An antibody against a bacterial HEPN domain

How do you bind a surface that carries both signs of charge at once? Our target, an Apea-like HEPN domain-containing protein from bacteria, presents helices and loops where arginine and lysine sit close to aspartate and glutamate, with a few tyrosines between them. A charged side chain on the binder may find a partner there, or a rival. Nothing you hear today has been measured: the structures, like the verdicts on binding, are computed predictions.

The target sequence: MVLVTRYMGAKNIREMMQKDQYIEVFTHTQLGIEKILWDKIVGIFESEKAMLVRKTIEESRGRTDRSNATTGELIKWAHFLGAIDNYEWSDLIDFNKKRNDIIHGHGQWWHFDKKHREALYKGIRFLEKNDF

The binder is an antibody Fv, a heavy-chain and a light-chain variable domain, and residues are numbered sequentially along each chain.

The starting binder: VH: QVQLQQSDAELVKPGASVKISCKASGYIFIAYRMHWAKQKPEQGLEWIGYINPKSGKTKYNEKFKGKATLTADKSSSTAYMQLNSLTSEDSAVYFCKRSSGNHWGQGTTLTVSS VL: DIQMTQSPASLSVSVGETVTITCRASENIDNDLAWYQQKQGKSPQLLVYAATNLADGVPSRFSGSGSGTQYSLKINSLQSEDFGSYYCQHEFSYPYTFGGGTRLEIK

Backbone model:
């Protein structure tokens, strides 16, 4: 299987917001957050253990079509391990909640509002402050 | 307990160089950038730049390029700032600050005496 | 560079009064603004981040507000420990810059 993983940097994501591509903005921001959180989690451990830790976290989810931990699980692990602090945790939880509202279509009357925009900026700032 | 312990005050002559240290404890050093700031009483605070200890990546305020050099030693959890070609304009208190949260070093006073 | 214009530069007030310190950015900073308090001889301490969020342990008499280019720090019912200097800072783009500071003194 060939996975094409191309990350969009925070600058380009901010530019996409001006084009009303909110689902794409949330998606690219989430992918960047997951990359950063994985790097922070595995960076705690030496190389051999880092690969085992990653595999263990992904396998603890049970069997599905998906091979990756959810963003919510990664936020939880990163916070528990001390790789992000309470401020970062709070911002990422809000981002993840607002992303889930949009991506999963809770209620057929979904609206992008001020709180969703604020949560998006929390995610984008997290990318910027981690050199993404 | 997150702590950032900076090196002691320095008194130096113009033209010299100085290296200020910032030893981190109580958190995962490579998980956060380390920022540096300068404070003169009459001019307030200025951001100097940051270093990412994991990658070694740095970013500098253009005003301090050539003046300041930021480095980090992962094994000792210590960030460093070297200031070169010192003049009286470099006399100030210098702070390290961890990205995210409220974690500052105690400050290092640099006095450049002509 | 984004310039942060902070006012007033100094303010003389009594305990129990309410004060407002303002900070204007030369361009939009999308609420990427922090407020710091600094006592003489000490490092700055975070009061507010992201324009409106109180940092841990900061009393509720402090509040931040604003958006775009205009931001304010309000201190209700001033206490004796609130005297000192206050700074705003943005981290929206490089270089990060601070306001010139506000010195809050006992009248």

We take the candidates in order, each built on the current lead. Try to guess each verdict before I give it.

1. The first candidate carries two mutations: tyrosine in place of heavy-chain Lys57, in CDR-H2, and aspartate in place of light-chain Glu91, in CDR-L3. Lys57 forms a salt bridge with the target's Asp131, and Glu91 forms one with the target's Lys129. The predicted outcome of the pair is a loss of binding to the target, so the starting design stays the lead. In the model Tyr57 makes no lasting contact, while Asp91 keeps its salt bridge but touches Lys129 less. The lost charge pair at Asp131 may be the larger cost, though the two mutations are not separated.

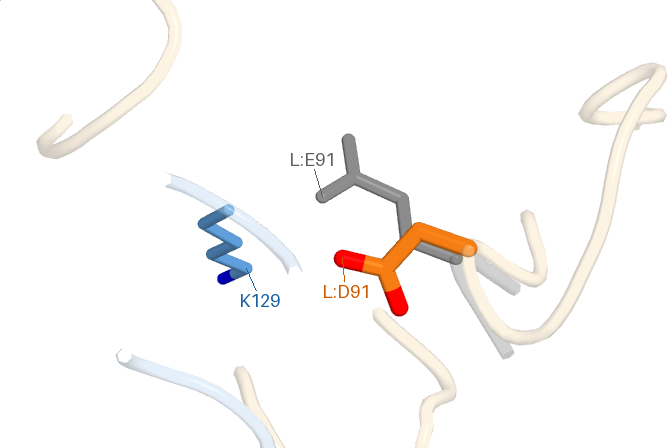
Aspartate (orange) in place of light-chain Glu91 (gray), with the target's Lys129 in blue. Dashes in these pictures mark polar contacts in a single prediction; some don't hold up in repeat predictions, and the text doesn't count them.

2. Next, aspartate in place of heavy-chain Tyr32, in CDR-H1. The tyrosine lies against the target's Ile84 and hydrogen-bonds to the backbone of Asp85. Once aspartate is introduced, the binder is predicted to become a much weaker one, and the lead is unchanged. The model cannot place Asp32 reliably. A likely reason is that a small negative side chain replaces an aromatic one close to the target's own acids, Asp85 and Glu88.

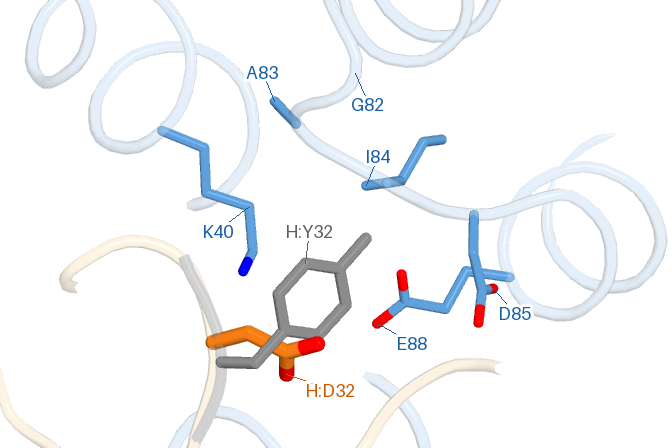
Aspartate in place of heavy-chain Tyr32, near the target's Ile84, Asp85 and Glu88.

3. Now histidine in place of heavy-chain Arg33, also in CDR-H1. The arginine forms a salt bridge with the target's Asp131, hydrogen-bonds to the backbone of Glu128 and Lys129, and rests against the Lys129 side chain. The effect on binding, judged against the current lead, is predicted to be an improvement, and this candidate becomes the new lead. His33 still hydrogen-bonds to Asp131 and to the backbone of Lys129, and now touches Asn130. Perhaps it helps to carry less positive charge beside a lysine.

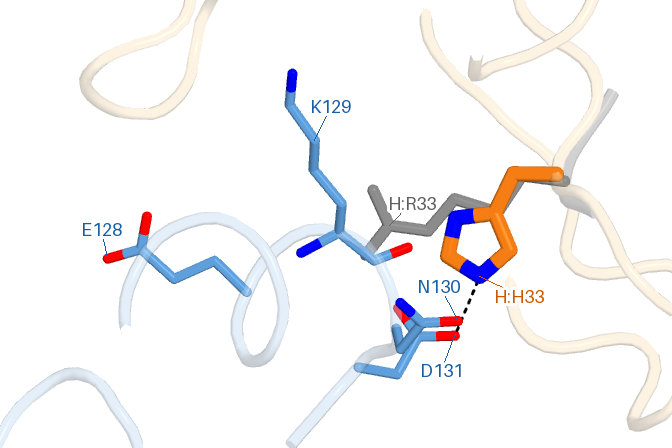
Histidine in place of heavy-chain Arg33, with the target's Glu128, Lys129, Asn130 and Asp131.

4. Two mutations again: threonine in place of heavy-chain Ser99, in CDR-H3, and asparagine in place of light-chain Asp30, in CDR-L1. Ser99 has no steady contact. Asp30, in this lead, pairs with the target's Arg117 and hydrogen-bonds to Tyr121. The predicted affinity shows an improvement over the current lead, and both mutations are carried forward. Thr99 only grazes Lys129. Asn30 gives up the salt bridge but lies against Arg117, Glu118 and Tyr121. Losing a negative charge near Glu118 may help, but the pair cannot be untangled.

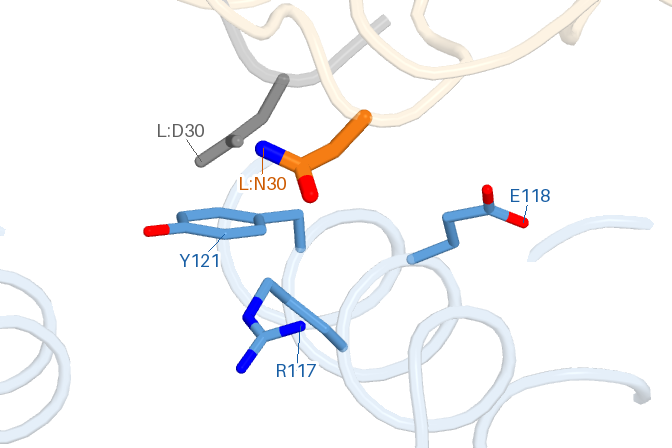
Asparagine in place of light-chain Asp30, with the target's Arg117, Glu118 and Tyr121.

5. This candidate has tyrosine in place of heavy-chain Ser100, in CDR-H3, and valine in place of light-chain Tyr49, a framework residue. Ser100 hydrogen-bonds to the target's Asp85 and touches Glu88; Tyr49 covers Tyr87 and Ser90. The verdict on this variant is a prediction: strongly destabilizing for binding. The lead stands. Tyr100 gains contact with Tyr87 and Lys129 but loses the hydrogen bond to Asp85, and Val49 no longer reaches Ser90. Extra bulk at one site and a lost aromatic ring at the other could each contribute.

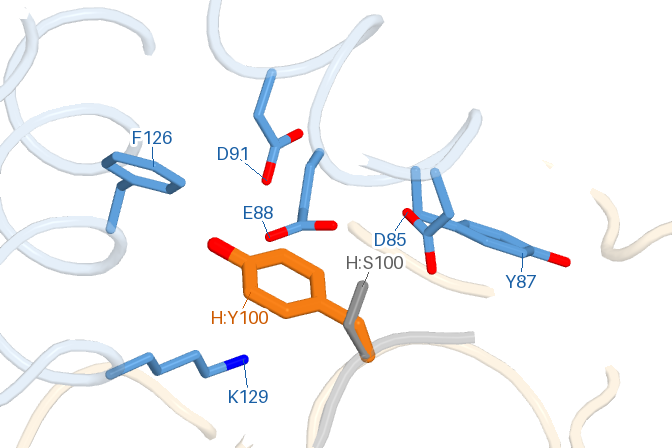
Tyrosine in place of heavy-chain Ser100, near the target's Asp85, Tyr87, Glu88 and Lys129.

6. Methionine in place of light-chain Asp56, in CDR-L2. Asp56 uses its backbone, not its side chain, to hydrogen-bond to the target's Tyr87. The predicted outcome of this mutation is a loss of binding to the target, and the lead stays. Yet Met56 keeps that same backbone bond. The contacts do not explain the result.

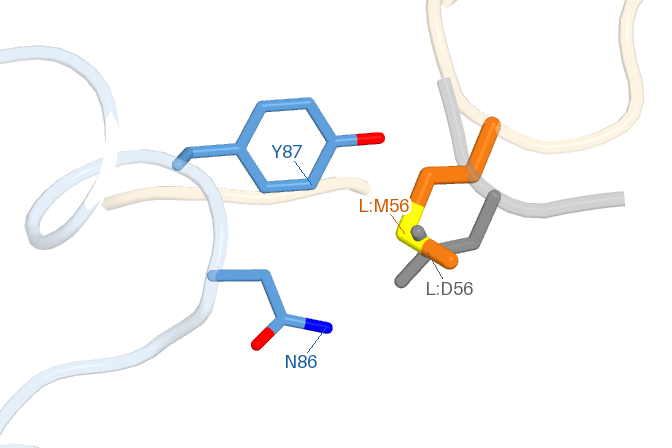
Methionine in place of light-chain Asp56, with the target's Asn86 and Tyr87.

7. Two light-chain mutations: histidine in place of Tyr49, and arginine in place of Glu91. Tyr49 covers the target's Tyr87 and Ser90, and Glu91 pairs with Lys129. Once both are introduced, the binder is predicted to become a far weaker one; the lead is kept. His49 still touches Tyr87, but Arg91 has only a backbone hydrogen bond to Arg125. Putting a positive charge among the target's positive residues is a plausible cause, though His49 may share the blame.

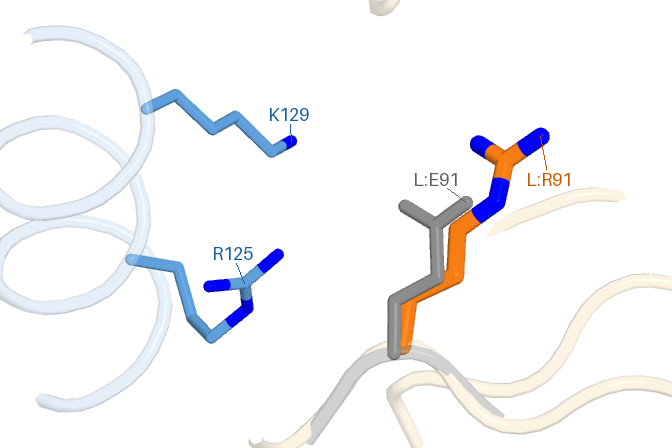
Arginine in place of light-chain Glu91, with the target's Arg125 and Lys129.

8. Back to the heavy chain, with histidine in place of Tyr32 and glutamate in place of Ser100. In the current lead, Tyr32 hydrogen-bonds to the target's Glu88 and lies against it, while Ser100 hydrogen-bonds to Asp85. The effect on binding, judged against the current lead, is predicted to be a large reduction, and neither mutation is kept. The model is unsure where either new side chain sits. Glutamate would bring negative charge towards Asp85 and Glu88, a likely problem, but the effects are not separable.

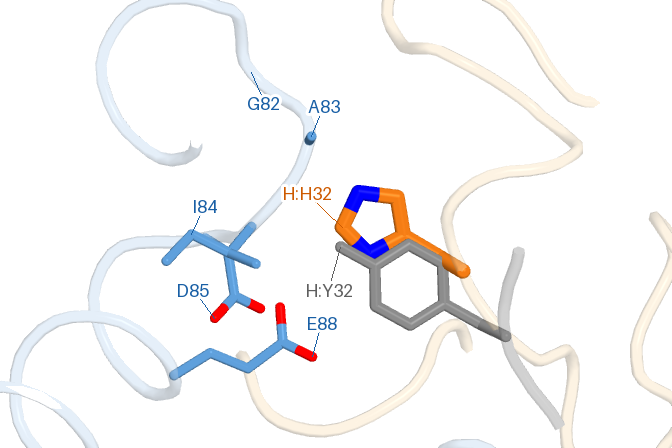
Histidine in place of heavy-chain Tyr32, near the target's Ile84, Asp85 and Glu88.

9. Serine in place of heavy-chain Gly101, in CDR-H3. The glycine makes only slight contact with the target's Asp85 and Tyr87. The predicted affinity shows a steep decline from the current lead, which therefore stays. Ser101 actually gains a backbone hydrogen bond to Asp85, but elsewhere light-chain Asp56 loses its bond to Tyr87, and light-chain Ser67 its bond to Lys114. Glycine is the most flexible residue, so the loop may depend on that freedom.

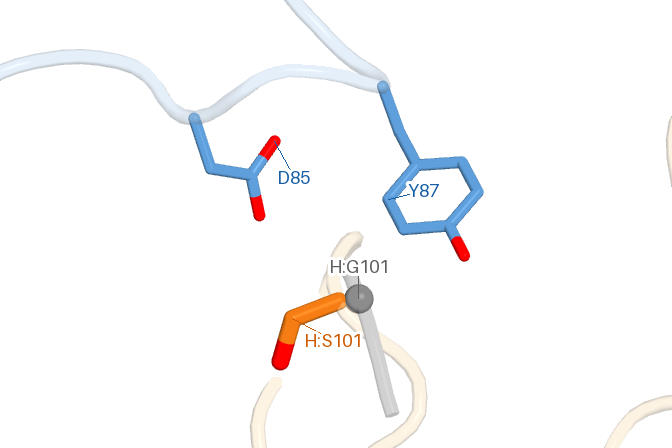
Serine in place of heavy-chain Gly101, with the target's Asp85 and Tyr87.

10. Phenylalanine in place of heavy-chain Tyr50, in CDR-H2. This removes a single hydroxyl group, and Tyr50 hydrogen-bonds to the target's Asp131. The verdict, again a prediction, is strongly destabilizing for binding, and the lead holds. Phe50 keeps only slight contact with Asp131. The aromatic ring is still there, so the missing hydrogen bond is the likely reason.

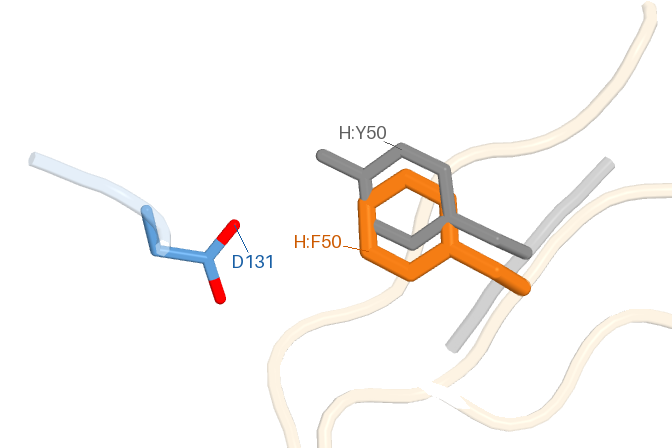
Phenylalanine in place of heavy-chain Tyr50, with the target's Asp131.

11. Tyrosine in place of heavy-chain Arg98, in CDR-H3, together with threonine in place of light-chain Asn30. Arg98 forms a salt bridge with the target's Asp85; Asn30 touches Arg117, Glu118 and Tyr121. The predicted outcome of the pair is a large loss of binding to the target, so the lead remains. Tyr98 hardly meets Asp85, and Thr30 keeps only Tyr121. The broken salt bridge is a reasonable suspect, but the shorter Thr30 may matter too.

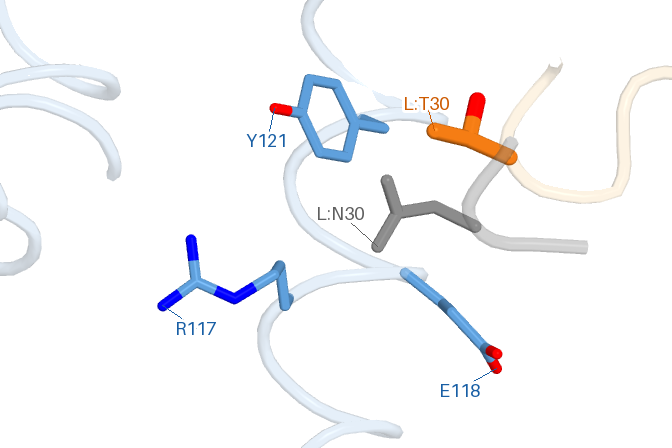
Threonine in place of light-chain Asn30, with the target's Arg117, Glu118 and Tyr121.

12. Aspartate in place of light-chain Phe92, in CDR-L3. The phenylalanine lies against the target's Tyr121, and its backbone hydrogen-bonds to Arg14. Once aspartate is introduced, the binder is predicted to become a weaker one, and the lead is unchanged. Asp92 keeps the backbone bond and adds a salt bridge with Arg14, but contact with Tyr121 is gone. The new charge pair apparently does not repay the lost aromatic contact.

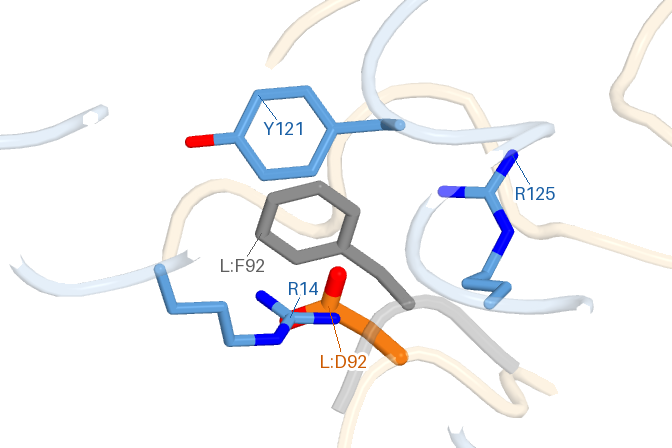
Aspartate in place of light-chain Phe92, with the target's Arg14, Tyr121 and Arg125.

13. We return to heavy-chain position 33, with glutamine in place of His33. The histidine hydrogen-bonds to the target's Asp131 and the backbone of Lys129, and touches the Lys129 side chain. The effect on binding, judged against the current lead, is predicted to be an improvement, and glutamine is carried forward. Gln33 keeps all of those contacts and adds a hydrogen bond to the backbone of Glu128. A neutral side chain that can still hydrogen-bond seems to suit this spot beside a lysine.

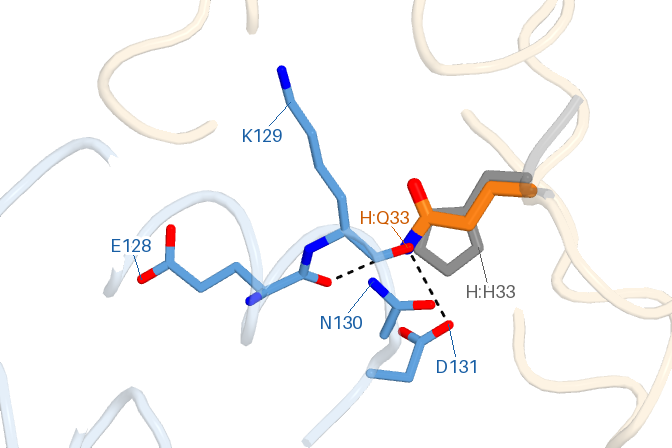
Glutamine in place of heavy-chain His33, with the target's Glu128, Lys129, Asn130 and Asp131.

14. Valine in place of heavy-chain Ala31, in CDR-H1. The alanine makes a backbone hydrogen bond to the target's Lys40. The predicted affinity shows a decline from the current lead, so alanine stays. Val31 keeps that bond and even adds side-chain contact with Lys40. The local contacts do not account for the loss; the extra bulk may simply fit poorly.

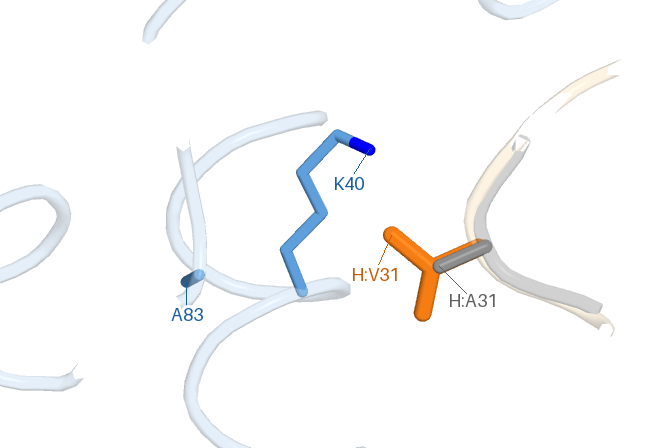
Valine in place of heavy-chain Ala31, with the target's Lys40 and Ala83.

The overall best is therefore the candidate with glutamine at heavy-chain 33, threonine at heavy-chain 99 and asparagine at light-chain 30. It is predicted to bind far better than the starting design.

The final binder: VH: QVQLQQSDAELVKPGASVKISCKASGYIFIAYQMHWAKQKPEQGLEWIGYINPKSGKTKYNEKFKGKATLTADKSSSTAYMQLNSLTSEDSAVYFCKRTSGNHWGQGTTLTVSS VL: DIQMTQSPASLSVSVGETVTITCRASENINNDLAWYQQKQGKSPQLLVYAATNLADGVPSRFSGSGSGTQYSLKINSLQSEDFGSYYCQHEFSYPYTFGGGTRLEIK

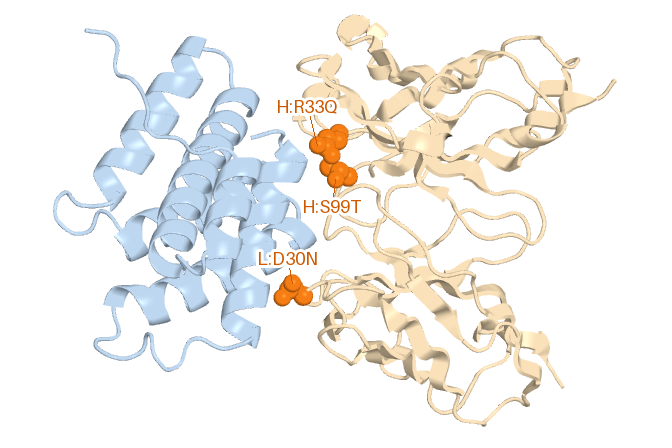
The whole final complex, target pale blue and binder pale orange, with the side chains that differ from the start as orange spheres.

So what does this target want from a binder? The predictions favor a neutral, hydrogen-bonding side chain at heavy-chain 33, where glutamine ranks above histidine and histidine above arginine. They favor tyrosine at heavy-chain 50, hydroxyl included, to meet the target's Asp131, and tyrosine at heavy-chain 32, beside Asp85 and Glu88. On the light chain they favor an aromatic at 92, against Tyr121. They also favor keeping glycine at heavy-chain 101, alanine at heavy-chain 31 and aspartate at light-chain 56, though the contacts say little about why.

Other lessons are softer, because mutations came in pairs. Lysine at heavy-chain 57 and arginine at heavy-chain 98 probably earn their places by pairing with Asp131 and Asp85. Glutamate at light-chain 91 likely does the same with Lys129. Small, polar serine at heavy-chain 100, tyrosine at light-chain 49 and asparagine at light-chain 30 also look worth keeping.

What to avoid? Negative charge facing Asp85 and Glu88, positive charge crowding Lys129 and Arg125, and the assumption that a new contact always pays for the one it replaces.